The target is ClpS, the ATP-dependent Clp protease adapter protein, from Chrysiogenaceae.

Target sequence: MSSSKPRIEEELDLAVKEPRPYMVLLLNDDFSTWDFVVEVLVRVFRKTRDDADKITYHVHHNGQGVCGIYPFEIAQTKVQQVHELAKSRGYPLRCVMREV

Starting nanobody: QVQLAETGGGLVQPGGARTLSCAASESITNFVILGWYRQAPGKPRELVAEILRTGWTVYGDSLKGRFTISRDNAANTVNLQMNNLAPEDTALYYCNAKDPGRISPKQYWGQGTQVTVSS

Modelled complex:
Amino acid sequence: MSSSKPRIEEELDLAVKEPRPYMVLLLNDDFSTWDFVVEVLVRVFRKTRDDADKITYHVHHNGQGVCGIYPFEIAQTKVQQVHELAKSRGYPLRCVMREV
Amino acid sequence: QVQLAETGGGLVQPGGARTLSCAASESITNFVILGWYRQAPGKPRELVAEILRTGWTVYGDSLKGRFTISRDNAANTVNLQMNNLAPEDTALYYCNAKDPGRISPKQYWGQGTQVTVSS
């Protein structure tokens, strides 16, 4: 009976999993200004002004707009940064995250 | 307040072309979105085309490639070039403008111009 080499390297490779992605969205409201939403998208999400306008268009027409996809901890930080900026400027802008 | 006036409607033969124009009572550069909507009898109003202040354009799903929205700041108009018109394009066409205040922006509508494509 011949011995076989253990397959530890394959099992170790399978133990490392990619982080679950989270989609981060801005939600429409009746008080936040178009230019404030663009500022949020540029400063927090690093969008170009052109891409920020496109996302803001979707927030306007669809009630929500996708800002990016991130691992859980980064998504959570982005949500917090949006709410802090909105609060400091007196806007009710809401940001949410959803597992992809 | 803001008034929008559409021109360019009328009767057109199938396969024909037509340009609609919308003049605004104030500078069109004041609006974040300018657009055209249409409403056929018995149907809800639907998006035809919109243009953002940055020049980015959006078209209704069934209109891709046949219609072109543009704005002419010198003429203070937003225009809709319609090509290869079909009876299904028969509708009342409305100009729409959205000011940059809020992400639920105040909207202004024209009274509409009728486009009729004879079969």

Every structure and every binding outcome below comes from a computer model; nothing has been measured in the lab.

Round one makes two mutations in the nanobody: isoleucine in place of Val32 in CDR1, and proline in place of Val58 in CDR2 (numbers simply count along each chain). Together they give a better predicted binder, so both are carried forward. Val32 sits against the target's Trp34, and Ile32 stays there. Val58 sits against the target's Tyr57, and so does Pro58. The binder's Ile103, in CDR3, also picks up contact with the target's Ser32. Isoleucine's slightly larger greasy side chain may cover Trp34 better, but the two mutations arrive together and the gain can't be divided between them.

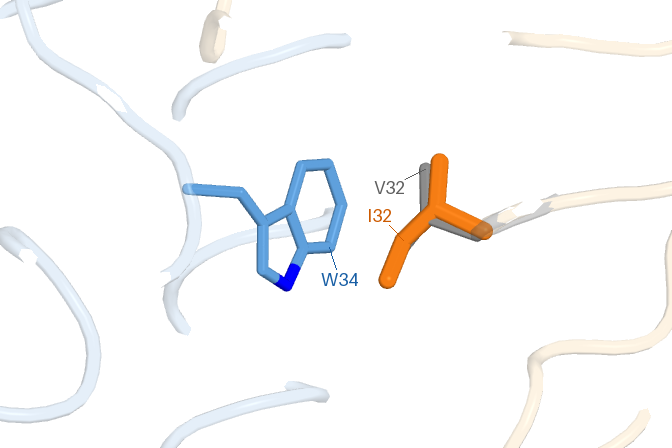
Valine to isoleucine at binder position 32, beside the target's Trp34, with the old side chain in gray, the new one in orange and the target in blue. In every panel, a dashed line is a polar contact in that particular model; the text counts only contacts that most of the models share.

Round two puts lysine in place of Arg53 in CDR2 and histidine in place of Ser104 in CDR3. Predicted affinity is lower, and the working design keeps Arg53 and Ser104. Before the change, Arg53 forms salt bridges with the target's Asp35 and Asp53, while the Ser104 side chain hydrogen-bonds to Asn28 and to the backbone of Asp29. Lys53 holds no lasting contact. His104 keeps the bond to Asn28 and touches Asp30, but loses the one to Asp29. Nearby, Gly101 loses its backbone pairing with the target's Trp34, and Arg102 comes away from Phe31. Histidine is much bulkier than serine and may disturb this loop, though the lysine could share the blame.

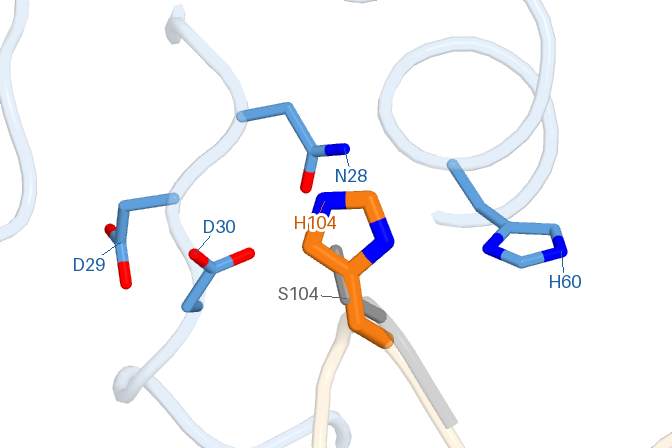
Serine to histidine at binder position 104, with the target's Asn28, Asp29, Asp30 and His60.

Round three tries aspartate in place of Trp56 in CDR2, along with glutamine in place of Ser104. Computed binding goes down sharply, so neither is kept. In the working design, Trp56 lies against the target's Lys54 and Tyr57, a broad aromatic surface over a helix. With the pair in place, the model no longer settles on a trustworthy arrangement, so there are no new contacts worth reading. A small charged aspartate can't replace the area a tryptophan covers, which is a likely part of the problem, but this round doesn't separate it from the glutamine.

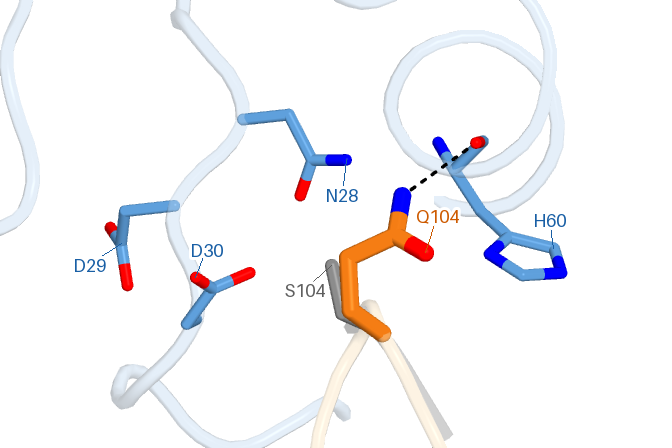
Serine to glutamine at binder position 104, with the target's Asn28, Asp29, Asp30 and His60.

Round four is a single mutation, phenylalanine in place of Leu52 in CDR2. This is a far poorer predicted binder, and Leu52 stays. Leu52 touches the target's Asp53 and Tyr57, in the middle of the CDR2 contact area. Phenylalanine is also greasy, so lost hydrophobicity is an unlikely culprit. Its larger, flat ring may simply not fit where leucine does. The model gives no dependable placement for it, so that remains a guess based on size.

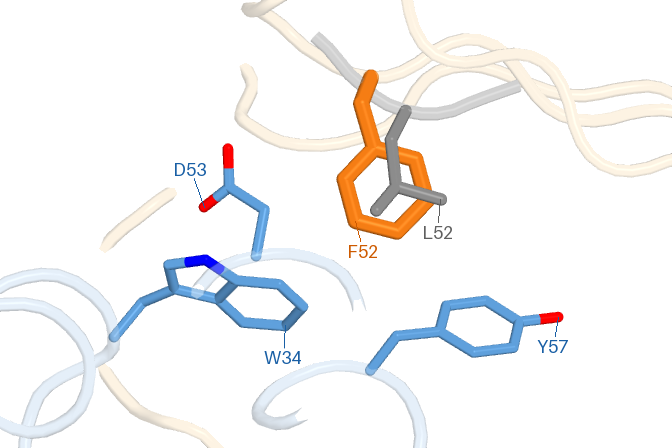
Leucine to phenylalanine at binder position 52, with the target's Trp34, Asp53 and Tyr57.

Round five returns to CDR1 with tyrosine in place of Ile32. Predicted binding is essentially unchanged, and the working design keeps isoleucine. Tyr32 still rests on the target's Trp34 and adds a hydrogen bond to Asp35, something isoleucine has no polar group to make. Meanwhile, the binder's Leu52 loses its contact with the target's Asp53. A gain in one place and a loss in another may roughly cancel.

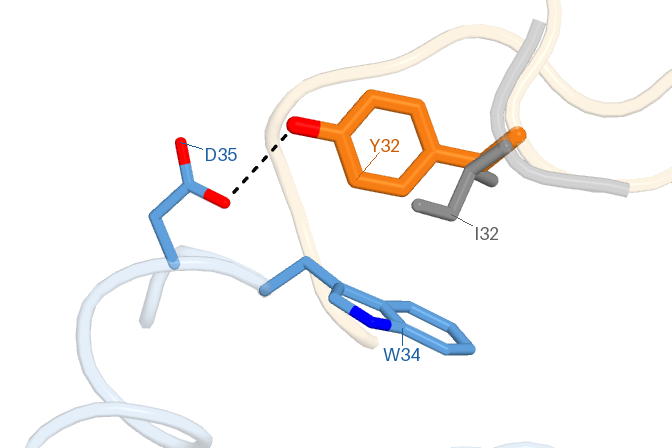
Isoleucine to tyrosine at binder position 32, with the target's Trp34 and Asp35.

Round six places tyrosine in place of Gln107, near the end of CDR3. The result is a poorer predicted binder, so Gln107 remains. On contacts alone you might expect the opposite: Gln107 only grazes the target's His60, whereas Tyr107 both lies against that histidine and hydrogen-bonds to it. Nothing in the listed contacts accounts for the drop. It is a useful reminder that a new hydrogen bond doesn't guarantee a better predicted interface.

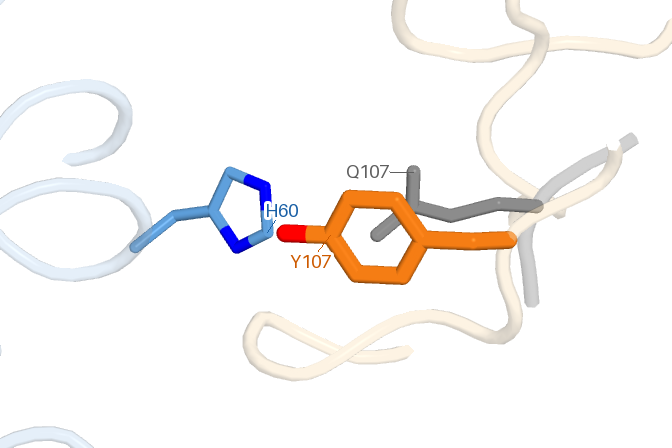
Glutamine to tyrosine at binder position 107, with the target's His60.

Round seven goes back to CDR2 with glutamate in place of Trp56, this time on its own. Predicted affinity is much lower, and the tryptophan stays. The starting contacts are the same as before, with Trp56 against the target's Lys54 and Tyr57. A negative charge near Lys54 might sound attractive, but the model finds no reliable pose with Glu56. The likely reading is that the aromatic surface matters more here than a possible charge pairing. Because this mutation stands alone, the loss belongs to position 56.

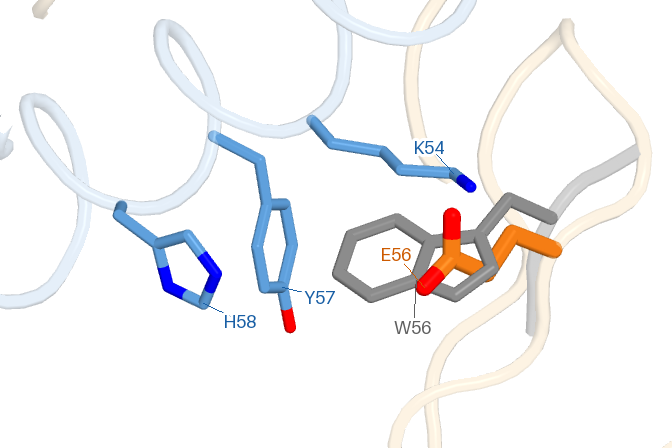
Tryptophan to glutamate at binder position 56, with the target's Lys54, Tyr57 and His58.

Round eight changes CDR3, with serine in place of Pro105. Computed binding goes down, and the proline is retained. Pro105 sits against the target's His60, but Ser105 keeps no lasting contact with the target. The neighboring Ile103 also loses its touch on Ser32. Serine is smaller and more polar than proline, so it probably offers His60 less nonpolar surface.

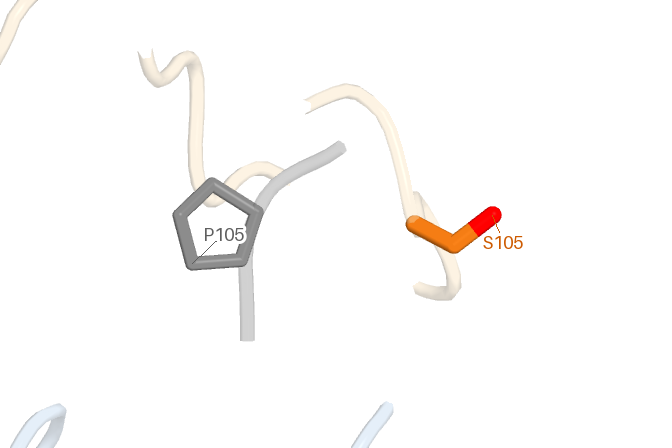
Proline to serine at binder position 105, with the old binder laid onto the new pose and no target residue close enough to be drawn.

Round nine combines isoleucine in place of Pro58 in CDR2 with arginine in place of Lys98 in CDR3. The pair is a far poorer predicted binder, and the working design keeps Pro58 and Lys98. Those two residues contact different parts of the target: Pro58 meets Tyr57, and Lys98 meets His60. Arginine preserves the positive charge of lysine, so loss of charge isn't the explanation. With no confident placement and two mutations at once, the contacts can't say which one does the damage.

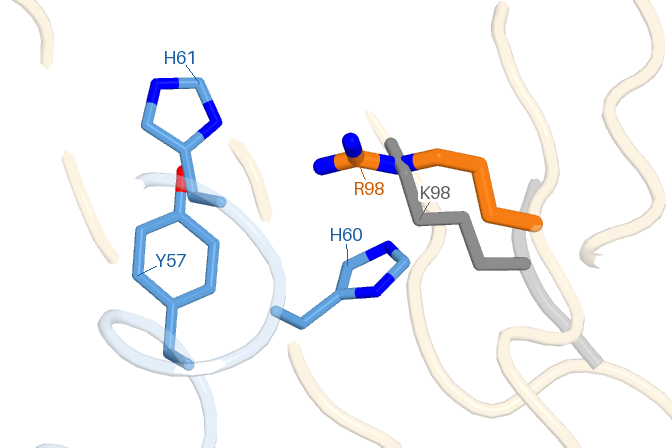
Lysine to arginine at binder position 98, with the target's Tyr57, His60 and His61.

Round ten tests glycine in place of Ser104. Predicted binding is reduced, so serine stays. The Ser104 side chain hydrogen-bonds to the target's Asn28 and to the backbone of Asp29. Gly104 leaves only glancing contact with Asn28, Asp29 and His60, although Ile103 gains a touch on Asp29. Glycine has no side chain with which to make those hydrogen bonds, and their loss is the most natural explanation. Here, position 104 is changed alone, so the drop can be assigned to it.

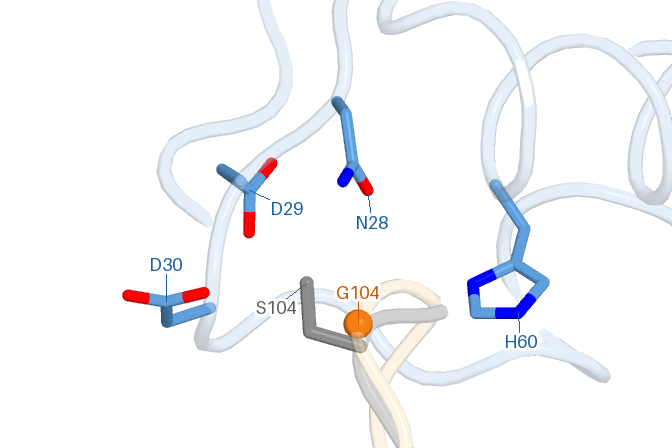
Serine to glycine at binder position 104, with the target's Asn28, Asp29, Asp30 and His60.

Round eleven puts valine in place of Ile103, the CDR3 residue that reaches the most target positions. This is a better predicted binder, and Val103 joins the working design. Ile103 contacts the target's Asn28, Ser32, Trp34 and Val37. Its backbone also pairs with the backbone of Ser32 and hydrogen-bonds to His60. Val103 keeps both backbone interactions and gives up the side-chain contact with Ser32, while adding Thr56, Val59 and His60. The slightly smaller side chain may fit more comfortably among these residues while remaining greasy.

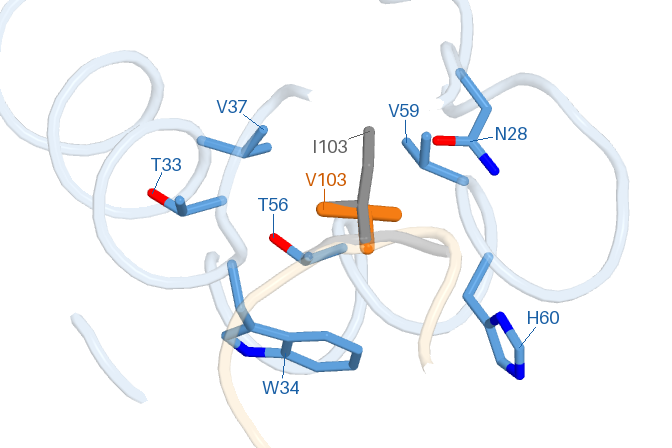
Isoleucine to valine at binder position 103, with the target's Asn28, Thr33, Trp34, Val37, Thr56, Val59 and His60.

Round twelve tries phenylalanine in place of Ile32 in CDR1. Predicted affinity is lower, and isoleucine stays. Both side chains lie against the target's Trp34, so the contacts themselves don't explain the difference. Phenylalanine has a ring like tyrosine's but lacks the hydroxyl that lets Tyr32 reach Asp35. It may therefore bring the extra bulk without the polar compensation.

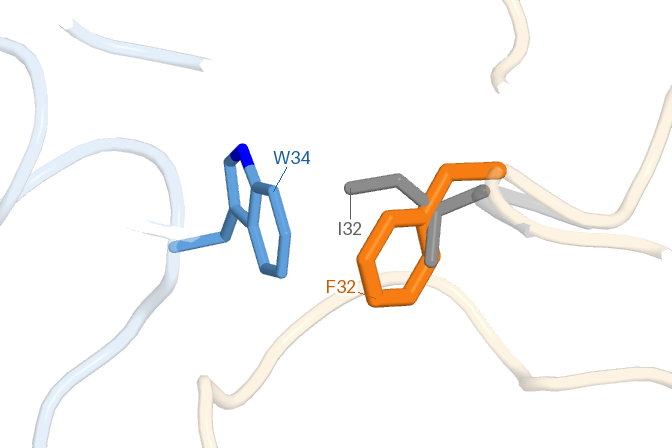
Isoleucine to phenylalanine at binder position 32, with the target's Trp34.

Round thirteen pairs valine in place of Ile32, which restores the starting residue, with glutamate in place of Gly101 in CDR3. The combination is a poorer predicted binder, so Ile32 and Gly101 both remain. Val32 still touches the target's Trp34. The clearer change is at 101, where glycine's backbone pairs with the backbone of Trp34. Glu101 loses that pairing and only brushes Thr33 and Trp34. Adding a sizeable side chain where there was none may push the strands of contact apart, but reverting position 32 could contribute too.

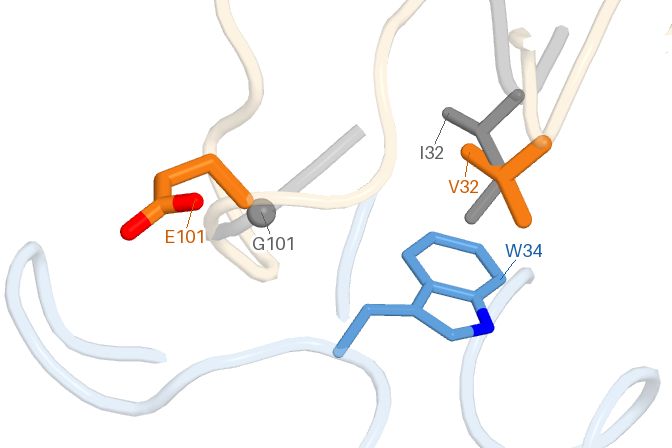
Glycine to glutamate at binder position 101 and isoleucine to valine at position 32, with the target's Trp34.

Round fourteen places leucine in place of Gly101. Computed binding drops a long way, and the glycine is kept. Once more, the backbone hydrogen bond with the target's Trp34 disappears, leaving Leu101 with slight contact to Ser32, Thr33 and Trp34. The binder's Ser104 gains a hydrogen bond to Asp30, but Val103 loses Thr56. Leucine's bulk probably doesn't suit a spot where the backbone itself comes close to the target.

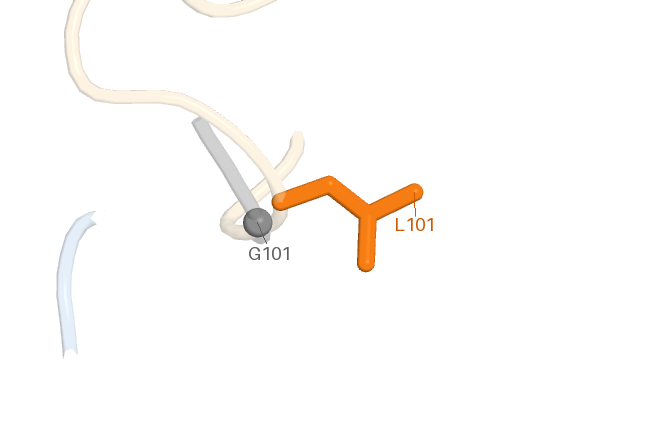
Glycine to leucine at binder position 101, with no target residue close enough to be drawn.

Round fifteen substitutes threonine in place of Pro105. It is a much poorer predicted binder, and Pro105 stays. Instead of resting on the target's His60, Thr105 sits against Asp30. The effects reach Val103, which loses its contacts with Asn28 and Val37 as well as its backbone pairing with Ser32. Proline is rigid and threonine is not, so the swap may let this stretch of CDR3 shift.

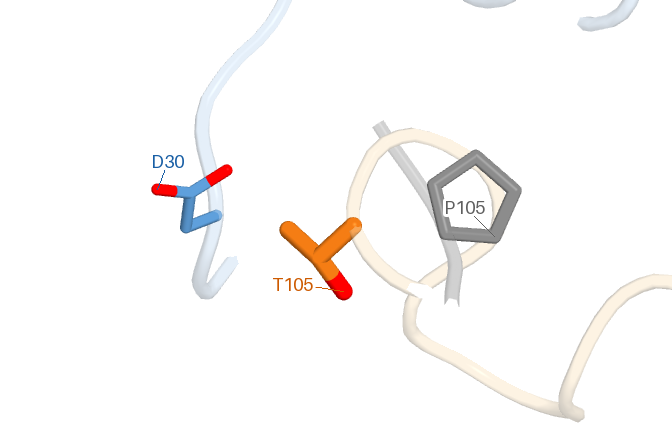
Proline to threonine at binder position 105, with the old binder laid onto the new pose and the target's Asp30.

Round sixteen makes a conservative change in CDR2, aspartate in place of Glu50. Predicted binding is reduced, and glutamate is retained. Asp50 keeps everything Glu50 has: hydrogen bonds to the target's Tyr57 and His61, plus contact with Tyr57. The visible losses are in CDR3, where Val103 no longer touches Asn28, Trp34 or Thr56. Aspartate carries the same charge on a shorter side chain, so keeping those bonds may require a shift that costs contact elsewhere.

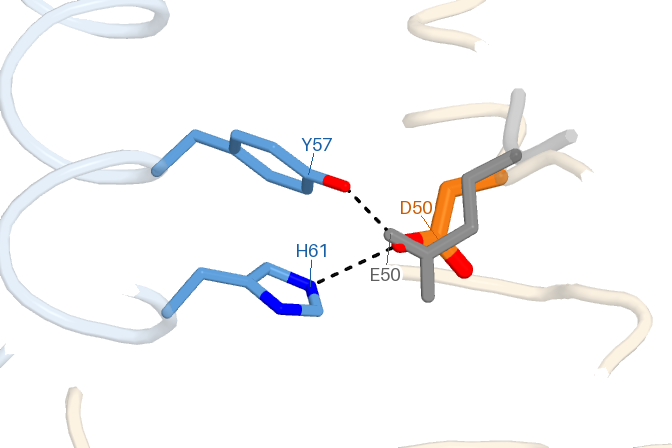
Glutamate to aspartate at binder position 50, with the target's Tyr57 and His61.

Round seventeen puts alanine in place of Gly101. Predicted affinity is lower, so glycine stays here too. Alanine adds only a methyl group, yet the backbone hydrogen bond with the target's Trp34 is gone, and Ala101 merely skims Thr33 and Trp34. Even that small side chain may be too much at such a close approach.

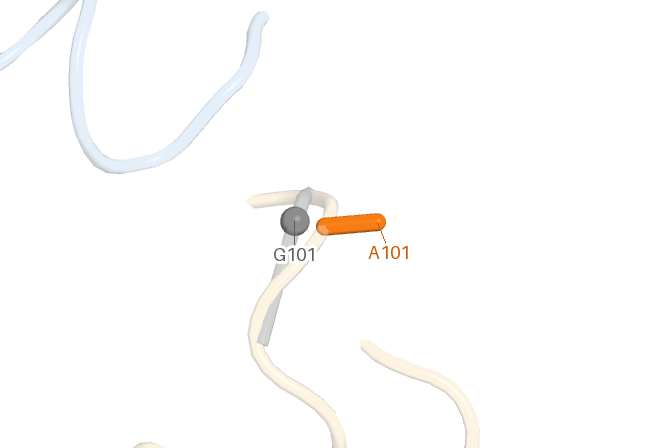
Glycine to alanine at binder position 101, with no target residue close enough to be drawn.

Round eighteen replaces Arg53 in CDR2 with isoleucine. This yields a better predicted binder, and Ile53 is carried forward. By this point, Arg53 has a salt bridge only with the target's Asp35. Ile53 has no lasting target contact at all, so the improvement can't come from a new interaction there. One possibility is that the salt bridge is worth less than the cost of drawing a charged side chain out of water.

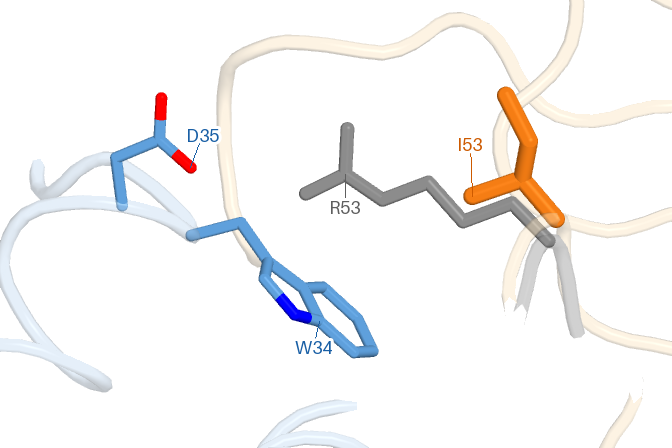
Arginine to isoleucine at binder position 53, with the target's Trp34 and Asp35.

That makes the design from round eighteen the best overall. It carries Ile32, Ile53, Pro58 and Val103, and is a far better predicted binder than the starting nanobody.

Final nanobody: QVQLAETGGGLVQPGGARTLSCAASESITNFIILGWYRQAPGKPRELVAEILITGWTPYGDSLKGRFTISRDNAANTVNLQMNNLAPEDTALYYCNAKDPGRVSPKQYWGQGTQVTVSS

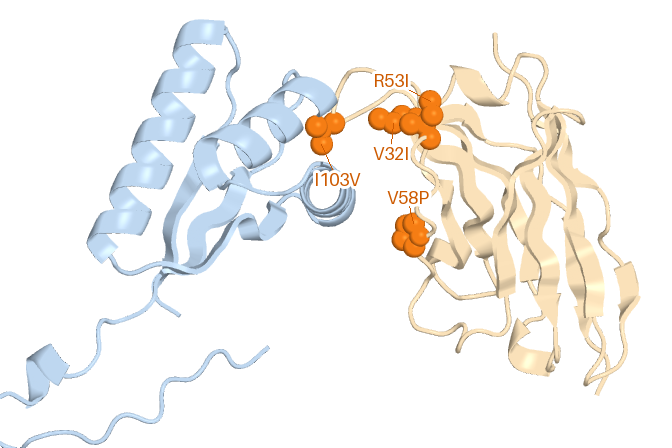
The whole final complex, with the target in pale blue, the binder in pale orange and the side chains that differ from the start as orange spheres.

So what does this target want from a binder? The predictions favor a greasy, well-fitted surface over the target's Trp34 and Tyr57, framed by a few precise hydrogen bonds. In CDR2, keep a broad aromatic at 56: glutamate alone is very costly there, and aspartate fails as part of a pair. Leucine suits 52, where phenylalanine does badly. Glutamate suits 50, bonding to Tyr57 and His61, and even the shorter aspartate loses ground. At 53, isoleucine is favored over arginine despite the lost salt bridge. Proline at 58 belongs to a winning pair, so its own contribution is unproven.

In CDR1, isoleucine is a sound choice at 32. Tyrosine is about equal, phenylalanine is worse, and valine's standing is less certain because it was only ever compared alongside another mutation.

In CDR3, a compact, greasy residue is favored at 103, with valine ahead of isoleucine, and its backbone bonds to Ser32 and His60 are worth protecting. Keep glycine at 101, since alanine and leucine both lose the backbone bond to Trp34 and score worse, as does glutamate in its pair. Keep a small hydrogen-bonding serine at 104: glycine alone is worse, and histidine and glutamine both appear in losing pairs. Proline at 105 is favored over serine and especially threonine. Lys98 rests on His60, but its only test came with a second mutation, so arginine isn't clearly ruled out.

Finally, don't design by adding contacts alone. Tyrosine at 107 gains them and is predicted to bind worse, while isoleucine at 53 gives one up and is predicted to bind better.